Substitutions in a minibinder against an Enterococcus EIIA protein

The binder covers a mixed surface on a PTS EIIA type-2 domain-containing protein from Enterococcus: a helix bearing nonpolar side chains and an arginine, the strands beside it, and a loop with polar, nonpolar and acidic residues. The binder has 90 residues and meets this surface mainly with its first two helices. Every structure and outcome described here is computed rather than measured.

Target sequence: MKDDWIQYQIPLLLVSKNEVYEWLAHQLYPQAINKKDGIYQALLAREAIGNIQIDEGVILPHIENELVTKTRVMILPLKNRIVKWSNEVSQVELIIAVFLAPNESLEIKRQLATFMRCLANEQVIQALKKGKKLEEI

Starting binder sequence: GIAEEELRDLSKAVYKFVKKLVEKGNEAAAFDYVLVLLGLAFPQVDNPKRLRALVGRVVAKAAAEPDEERFYEYFRSKVLASYQADLADQ

Here is the predicted structure of the unmutated complex.
């Protein structure tokens, strides 16, 4: 992966959905509190529409929102599993957050589609849980 | 146009993901994954209702079809039909 729009974190110590969504929103807007809150609320609203779990212990929160000025993927392996994420989702150990800017270029959309396809490969999922980058697989 | 190889790669990912998630009883996540993926891969199909209808048919077929090659033929056919339907609306 030659793209800087995928951000890999070292394993994080976050203990709840609210902490994860606040952390994500802060990465997009560390200083603009109204915009940060807008991202936080968008993540909550997306989850209220449907289940975001894509594999055992893996969630894919995703939004396409006017507040997203730059398309990003943030890959967050957790130091400790979040035992209860929601009423429907438990034992979360990897968060793959996708933020899609409106009217994004065809080039970036194609690259993101390629990334999304990789998530169907169980070997990729296991490597990401361990904190490895896609280029290391 | 979309290259045949790209269509096969998309079909393979959709089939694997739908089978995995439906087997675990998580059809809503299968729908969401396919909706995001196809929306990214086929920006030319920009009618939201038509895209969601395509996704619904594709997910249902992937869940029910045991033969991946037969699924690919269905997937390819439905993607092409959606392109033509969007062109007719313009």
């Amino acid at each position: 992966m030659k793209d800087d729009w995928i951000q890999y974190q070292i394993p994080l110590l976050l203990v709840s959905k609210n902490e994860v969504y606040e952390w994500l929103a802060h990465q997009l807007y560390p200083q603009a509190i109204n915009k940060k809150d807008g991202i936080y609320q968008a993540l909550l609203a997306r989850e209220a529409i449907g289940n975001i779990q894509i594999d055992e212990g893996v969630i894919l929160p995703h939004i396409e929102n006017e507040l997203v000025t730059k398309t990003r993927v943030m890959i967050l392996p957790l130091k400790n599993r979040i035992v209860k994420w929601s009423n429907e989702v438990s034992q979360v150990e990897l968060i793959i957050a996708v933020f899609l800017a409106p009217n994004e270029s065809l080039e970036i959309k194609r690259q993101l589609a390629t990334f999304m396809r990789c998530l169907a490969n169980e070997q990729v999922i296991q490597a990401l849980k361990k904190g490895k980058k896609l280029e290391e697989i | 146009g979309i290259a045949e190889e790209e269509l096969r790669d998309l079909s393979k990912a959709v089939y694997k993901f739908v089978k995995k998630l439906v087997e675990k009883g998580n059809e809503a996540a299968a729908f969401d994954y396919v909706l995001v993926l196809l929306g990214l891969a086929f920006p030319q199909v920009d009618n939201p209702k038509r895209l969601r209808a395509l996704v619904g048919r594709v997910v249902a077929k992937a869940a029910a079809e045991p033969d991946e090659e037969r699924f690919y033929e269905y997937f390819r056919s439905k993607v092409l039909a959606s392109y033509q339907a969007d062109l007719a609306d313009q």

Each mutant is made from, and compared with, the working design, meaning the best binder so far. Its substitutions are carried forward only where stated. Residues belong to the binder unless marked as the target's.

1. Is p.Ala13Leu/p.Ala29Leu/p.Asp32Pro predicted to bind worse than the starting design? Ala13 in helix 1 rests on target Arg117. In helix 2, Ala29 grazes target Asn51 and Gln53, and Asp32 forms a salt bridge with target Arg46. Yes, it is predicted to be far worse. No reliable complex emerges. Proline removes a charge and may distort helix 2, although the larger leucines could also interfere.

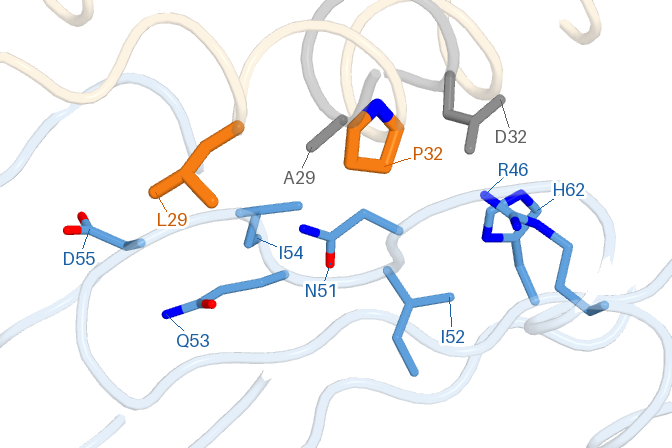
Substitutions p.Asp32Pro/p.Ala29Leu near target Arg46, Asn51 and Gln53, with old side chains gray, new ones orange and target residues blue. Each close-up shows one of several predicted models, with close polar atoms joined by dashes; the description keeps to bonds found in a majority of the models.

2. Would p.Leu10Thr be a gain or a loss for predicted binding? Leu10 in helix 1 lies against target Arg117. It is a large gain, and this mutant becomes the working design. Thr10 hydrogen-bonds to that arginine, and Glu6 gains a salt bridge to it. The smaller side chain probably gives the arginine room to settle against the binder.

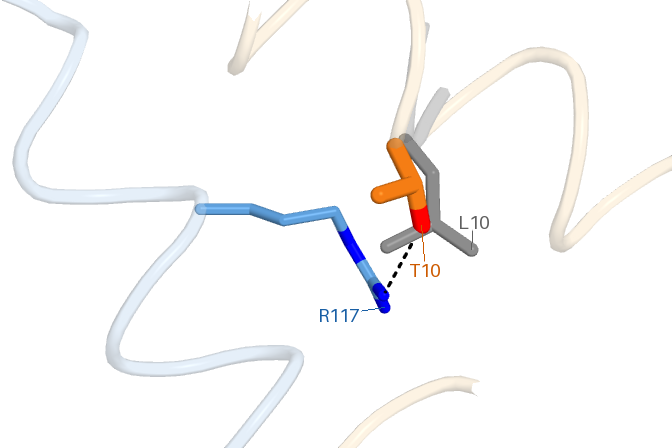
Substitution p.Leu10Thr beside target Arg117.

3. How does p.Glu6Asp/p.Phe17Asp/p.Lys20Ala affect modelled binding strength? Along helix 1, Glu6 pairs with target Arg117, Phe17 covers target Ile54, Leu119 and Ala120, and Lys20 pairs with target Asp55 and Glu122. Modelled strength drops sharply. Asp6 only grazes the arginine, Asp17 retains just target Ala120, and Ala20 has no lasting contact. Lost packing and a more negative surface facing the target's acids probably both hurt.

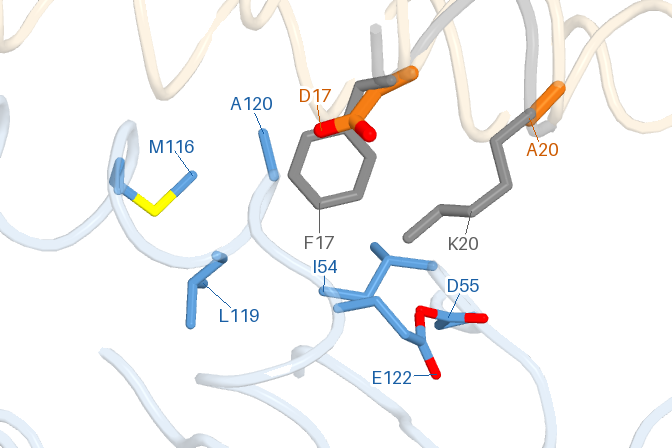
Substitutions p.Phe17Asp/p.Lys20Ala near target Ile54, Asp55, Ala120 and Glu122.

4. Is the binder expected to be less sticky with p.Thr10Trp/p.Ala29Ser? Thr10 hydrogen-bonds to target Arg117, and Ala29 touches target Asn51. Yes, it is expected to be much less sticky. Trp10 lies on target Ala113 and Arg117, and Ser29 hydrogen-bonds to the target backbone at Asn51 and Gln53, but Glu6 loses its salt bridge. Bulk at position 10 is a plausible cause, though it is not tested alone.

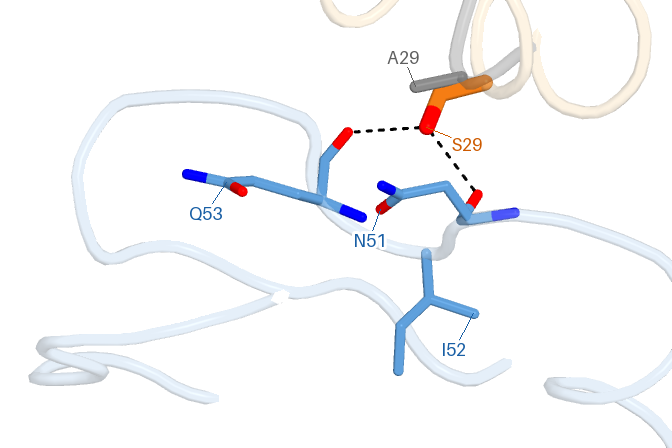
Substitution p.Ala29Ser beside target Asn51, Ile52 and Gln53.

5. What does p.Ala13Met/p.Val36Leu do to complex formation? Ala13 touches target Arg117, while Val36 in helix 2 sits on target His62 and Met116. Complex formation is predicted to be strongly disfavored. Met13 also reaches target Ala120 and Leu36 keeps valine's partners, but Leu37 loses target Ala113 and Arg117. The larger side chains may prop the surfaces apart.

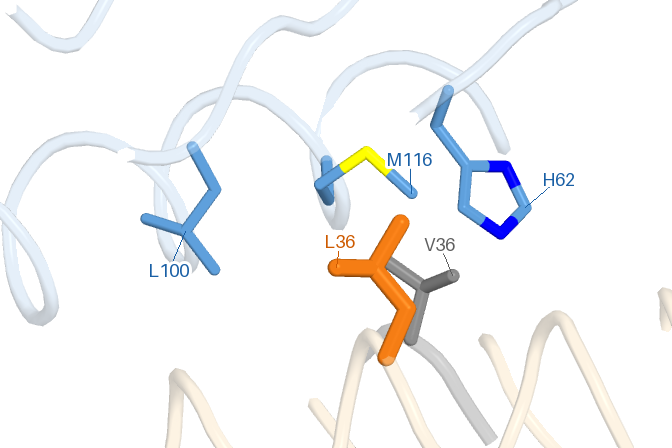
Substitution p.Val36Leu near target His62, Leu100 and Met116.

6. Does p.Leu37Arg/p.Leu40Met bind worse than the working design in the prediction? In helix 2, Leu37 contacts target Ala113 and Arg117, and Leu40 nestles among target Leu100, Lys109, Leu112 and Ala113. Yes, predicted binding is far worse. The binder cannot be placed with confidence. A positive charge on a nonpolar face, next to a target arginine, is the likelier problem.

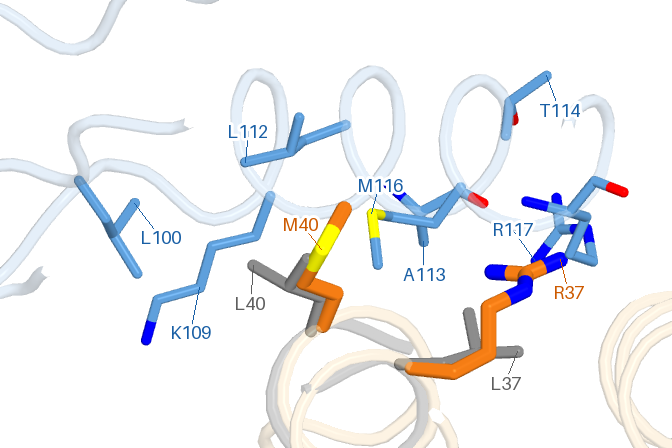
Substitutions p.Leu37Arg/p.Leu40Met, overlaid on the working design's pose, near target Leu112, Ala113 and Arg117.

7. Would p.Asp9Leu be a gain or a loss for computed binding? Asp9 in helix 1 leans on target Arg117. Neither one: the two designs come out about level. Leu9 leans on the same arginine, suggesting that this contact does not need a negative charge.

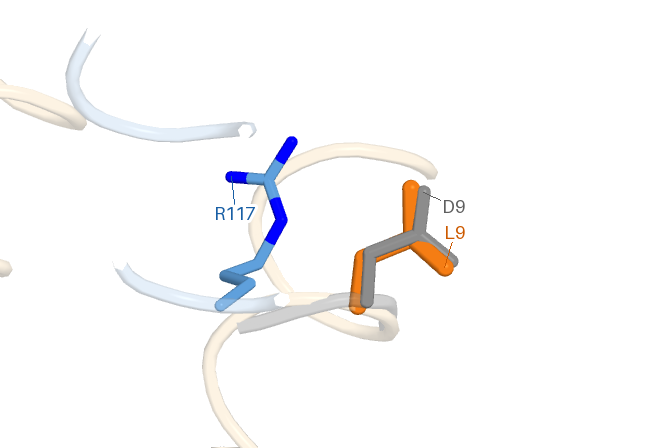
Substitution p.Asp9Leu beside target Arg117.

8. What is the impact of p.Asp9Tyr/p.Tyr33Trp/p.Leu40Phe on predicted binding strength? Asp9 touches target Arg117, Tyr33 in helix 2 rests on target Met116 and hydrogen-bonds to its backbone, and Leu40 sits by target Leu112 and its neighbors. Predicted strength decreases. Tyr9 keeps the arginine contact and Phe40 adds target Met116, but Trp33 lacks the hydrogen bond and Phe17 loses target Leu119. Three enlarged side chains together may disturb the fit.

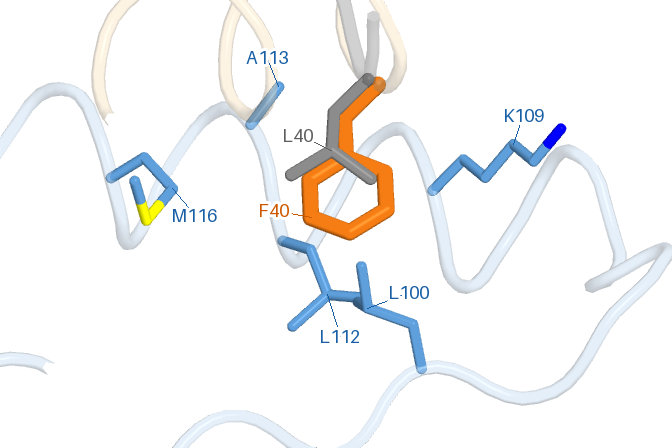
Substitution p.Leu40Phe among target Leu100, Lys109, Leu112, Ala113 and Met116.

9. Does p.Asp46Thr make the modelled binder less sticky? Asp46 lies in a binder loop without a lasting target contact. No, it is modelled as about equally sticky. Thr46 also stays clear of the target, which probably explains the tolerance, although Asp32 gains some packing against target Arg46.

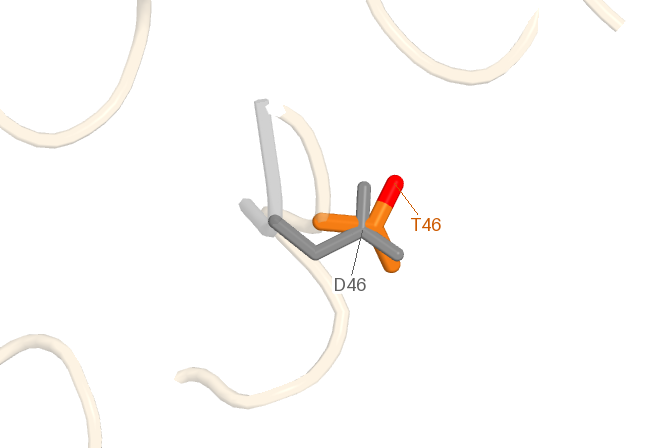
Substitution p.Asp46Thr, with no target residue near enough to draw.

10. How does p.Glu6Asp alone affect complex formation? Glu6 forms a salt bridge with target Arg117. Complex formation is predicted to be essentially unaffected. The shorter Asp6 loses the bridge, which therefore seems dispensable. This points to positions 17 and 20 as the source of the loss in mutant 3.

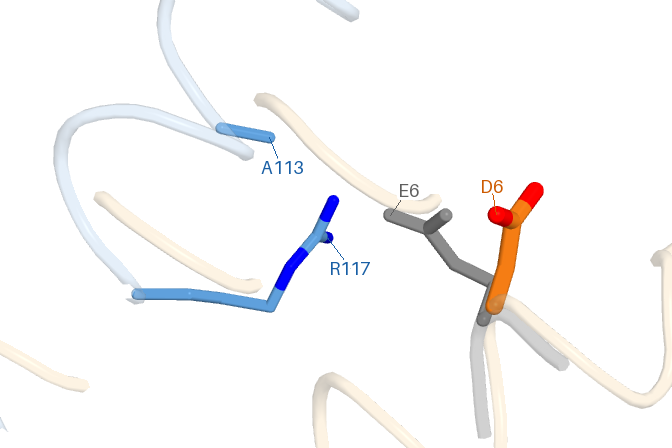
Substitution p.Glu6Asp near target Ala113 and Arg117.

11. Is p.Thr10Val/p.Asp32Asn predicted to bind worse than the working design? Thr10 hydrogen-bonds to target Arg117, while Asp32 pairs with target Arg46 and hydrogen-bonds to target His62. No, it is predicted to bind better, and both substitutions are kept. Val10 only grazes its arginine, suggesting that compact shape matters more there than a hydrogen bond. Asn32 hydrogen-bonds to the target's Arg46 and Ile52 backbone and fits against target Asn51, Ile52 and Ile54. Lys24 gains salt bridges to target Asp55 and Glu122. A closer fit to the target loop may explain the gain.

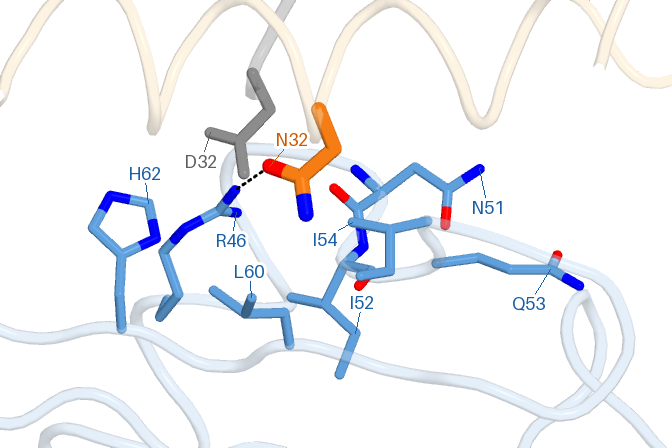
Substitution p.Asp32Asn near target Arg46, Asn51, Ile52, Ile54 and His62.

12. Would p.Glu6Leu/p.Lys20Arg/p.Tyr33Phe be a gain or a loss? Glu6 grazes target Ala113, Lys20 pairs with target Asp55 and Glu122, and Tyr33 covers target Ile54 and Met116, hydrogen-bonding to the latter's backbone. Neither one, as predicted binding hardly changes. Leu6 has no stable contact, while Arg20 keeps the bridge to target Asp55 and bonds to the target backbone at Leu119 and Ala120. Phe33 spreads onto those same two residues, perhaps offsetting its lost hydrogen bond.

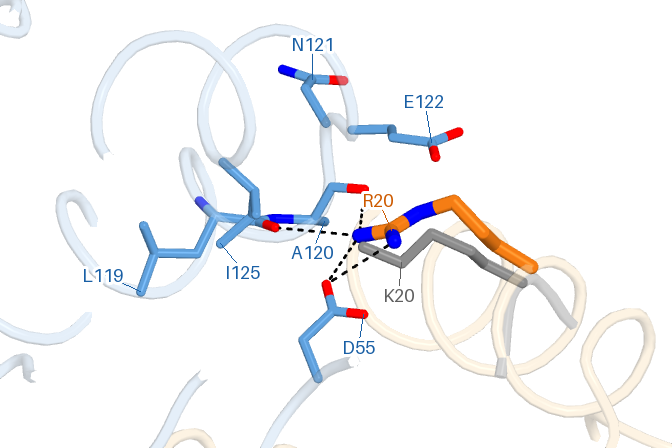
Substitution p.Lys20Arg near target Asp55, Leu119, Ala120 and Glu122.

13. How does p.Asn32Ser/p.Leu37Ala change computed binding strength? Asn32 engages target Arg46 and the loop around target Ile52, and Leu37 covers target Ala113, Met116 and Arg117. Computed strength falls steeply. Ser32 merely brushes target Asn51, Ile52 and His62, and Ala37 hardly reaches target Met116. Both side chains are probably too short to fill their places.

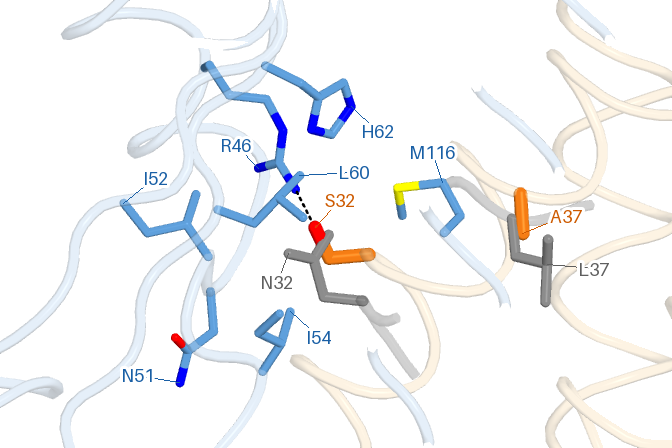
Substitutions p.Asn32Ser/p.Leu37Ala near target Asn51, Ile52, His62 and Met116.

14. Is the binder predicted to be less sticky with p.Asn26Leu/p.Asn32Thr/p.Leu40Ile? Asn26, in the loop between the first two helices, skims target Gln53, Asp55 and Glu56. Asn32 bonds to target Arg46 and Ile52, and Leu40 touches target Leu100, Leu112 and Ala113. No, it is predicted to be about as sticky. Leu26 rests on target Glu56, Thr32 bonds to the backbone of target Asn51 while retaining target Ile52 and Ile54, and Ile40 trades target Leu100 for Lys109. Small gains and losses may cancel.

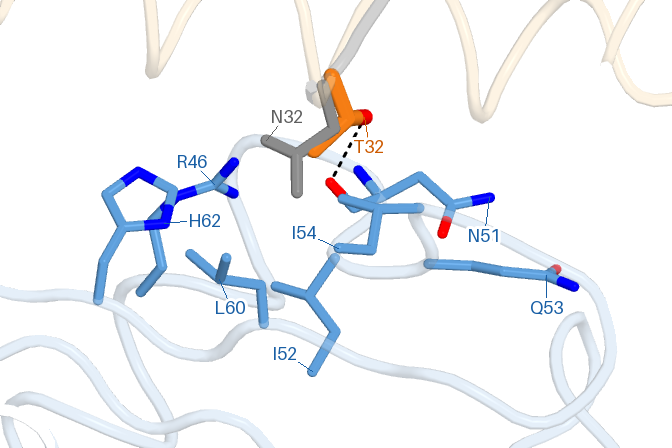
Substitution p.Asn32Thr near target Arg46, Asn51, Ile52 and Ile54.

15. What does p.Phe17Lys/p.Asn26Leu/p.Asn32Thr do to complex formation? Phe17 covers target Ile54, Leu119 and Ala120, Asn26 skims the target loop, and Asn32 bonds to target Arg46 and Ile52. Complex formation is predicted to be favored, and all three substitutions are carried forward. Lys17 still touches target Leu119 and Ala120, hydrogen-bonds to the former's backbone, and takes over Lys20's salt bridge to target Asp55. Leu26 and Thr32 repeat their contacts from mutant 14. Lysine, with its nonpolar stem and charged tip, is thus the likely source of the gain, though the two mutants also differ at position 40.

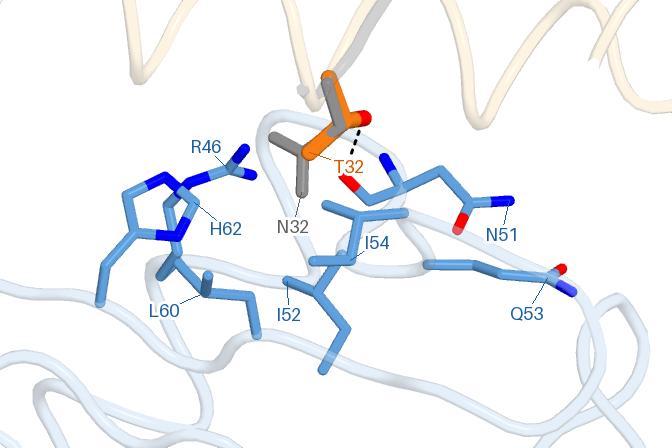
Substitution p.Asn32Thr beside target Asn51, Ile52, Gln53 and Ile54.

16. Is p.Lys24Val expected to bind worse than the working design? Lys24 in helix 1 forms salt bridges with target Asp55 and Glu122. No, it is expected to be roughly equivalent. Val24 touches target Glu56 instead. The bridges may add little because Lys17 already pairs with this acidic patch.

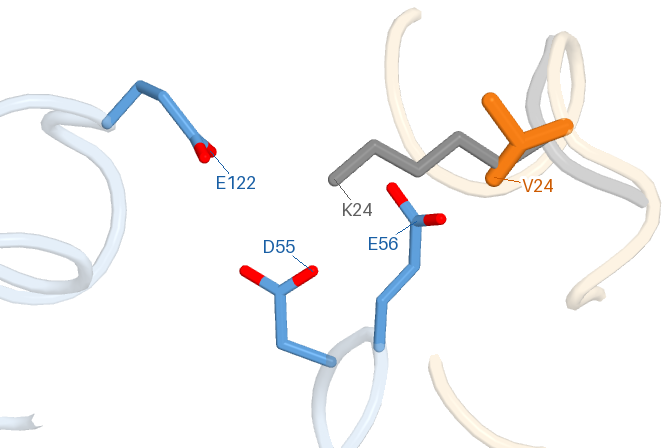
Substitution p.Lys24Val near target Asp55, Glu56 and Glu122.

17. Would p.Lys24Glu, which reverses the charge facing target Asp55 and Glu122, be a gain or a loss? Neither one: predicted binding stays about the same. Glu24 sits near the like charges of target Asp55 and Glu56, but Lys20 regains its bridge to target Asp55. That rearrangement may offset any repulsion.

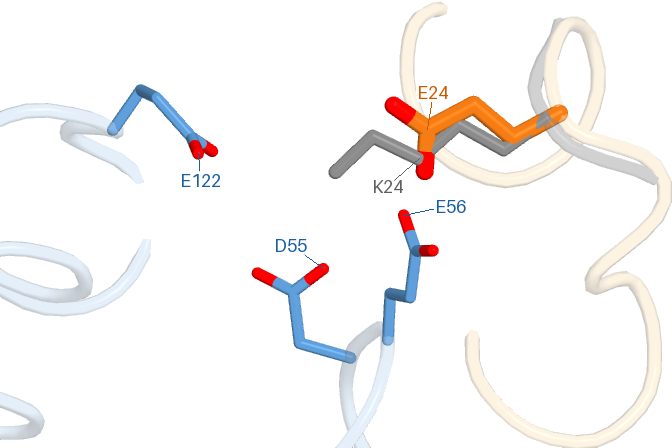
Substitution p.Lys24Glu near target Asp55, Glu56 and Glu122.

18. What is the impact of p.Lys17Leu/p.Val36Trp on modelled binding strength? Lys17 engages target Asp55, Leu119 and Ala120, and Val36 sits on target Leu60, His62 and Met116. Modelled strength decreases greatly. Leu17 only brushes target Ala120. Trp36 extends to target Ile63, Val98 and Leu100, yet Asp9, Leu21 and Leu26 lose contacts. The large ring may shift the binder, compounding the loss of lysine's interactions.

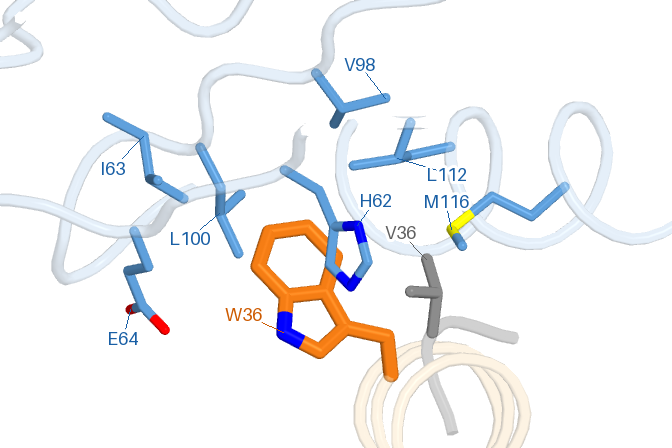
Substitution p.Val36Trp among target His62, Ile63, Val98, Leu100 and Met116.

19. Does p.Thr32Asn/p.Leu40Phe/p.Lys49Glu make the modelled binder less sticky? Thr32 holds target Asn51, Ile52 and Ile54, Leu40 touches target Leu112 and Ala113, and Lys49 in helix 3 has no lasting target contact. No, it is modelled as about equally sticky. Asn32 bonds to target Arg46 and the loop's backbone, and Glu49 stays clear. Phe40 adds target His62, Val98, Leu100 and Met116, while Val36 loses that histidine. There seems to be room for a ring at position 40, without evident benefit.

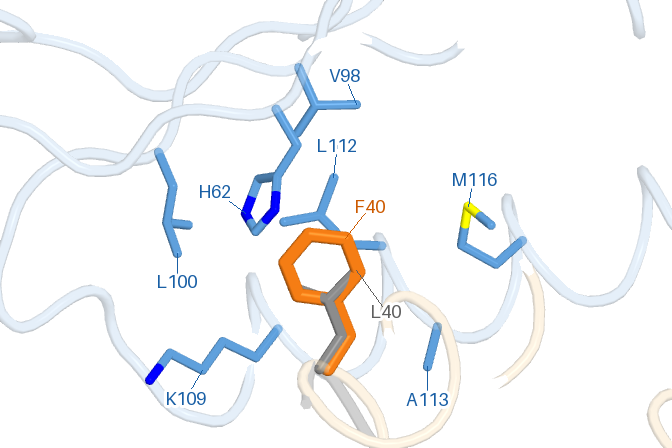
Substitution p.Leu40Phe among target His62, Val98, Leu100, Leu112 and Met116.

The best design overall is mutant 15, which differs from the start by p.Leu10Val/p.Phe17Lys/p.Asn26Leu/p.Asp32Thr. It is predicted to bind far better than the starting binder, and its interface is modelled with confidence.

Final binder sequence: GIAEEELRDVSKAVYKKVKKLVEKGLEAAAFTYVLVLLGLAFPQVDNPKRLRALVGRVVAKAAAEPDEERFYEYFRSKVLASYQADLADQ

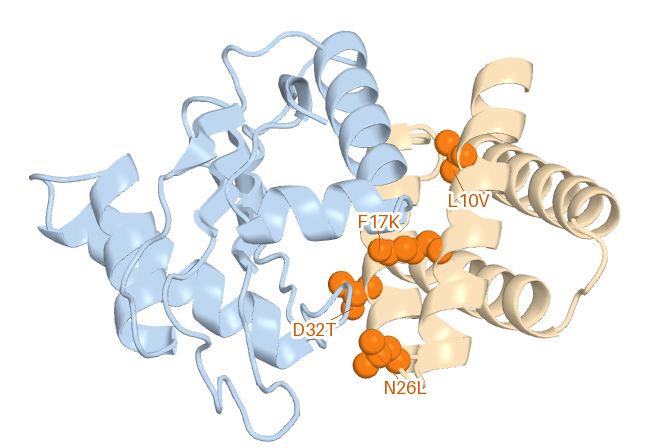
The whole final complex, with the target pale blue, the binder pale orange and side chains that differ from the start as orange spheres.

Against this target, the predictions favor a nonpolar face on helix 2, spanning target Ile54, His62, Leu112, Ala113 and Met116. That means tyrosine or phenylalanine at binder position 33, valine at 36 and leucine at 37, while 40 accepts leucine, isoleucine or, in some combinations, phenylalanine. At 32, they favor asparagine or threonine, which both pack against the target loop and hydrogen-bond to its backbone.

On helix 1, they favor compact residues beside target Arg117, with valine or threonine at 10 and alanine at 13. Lysine suits 17, where it can pack on target Leu119 and Ala120 while pairing with target Asp55. Binder positions 6, 9, 24 and 46 each tolerate substitution.

The predictions argue against extra bulk at 10, 13 and 36, aspartate or leucine at 17, proline or serine at 32, and arginine or alanine at 37. Most of these warnings come from combined substitutions, so the share due to each remains uncertain.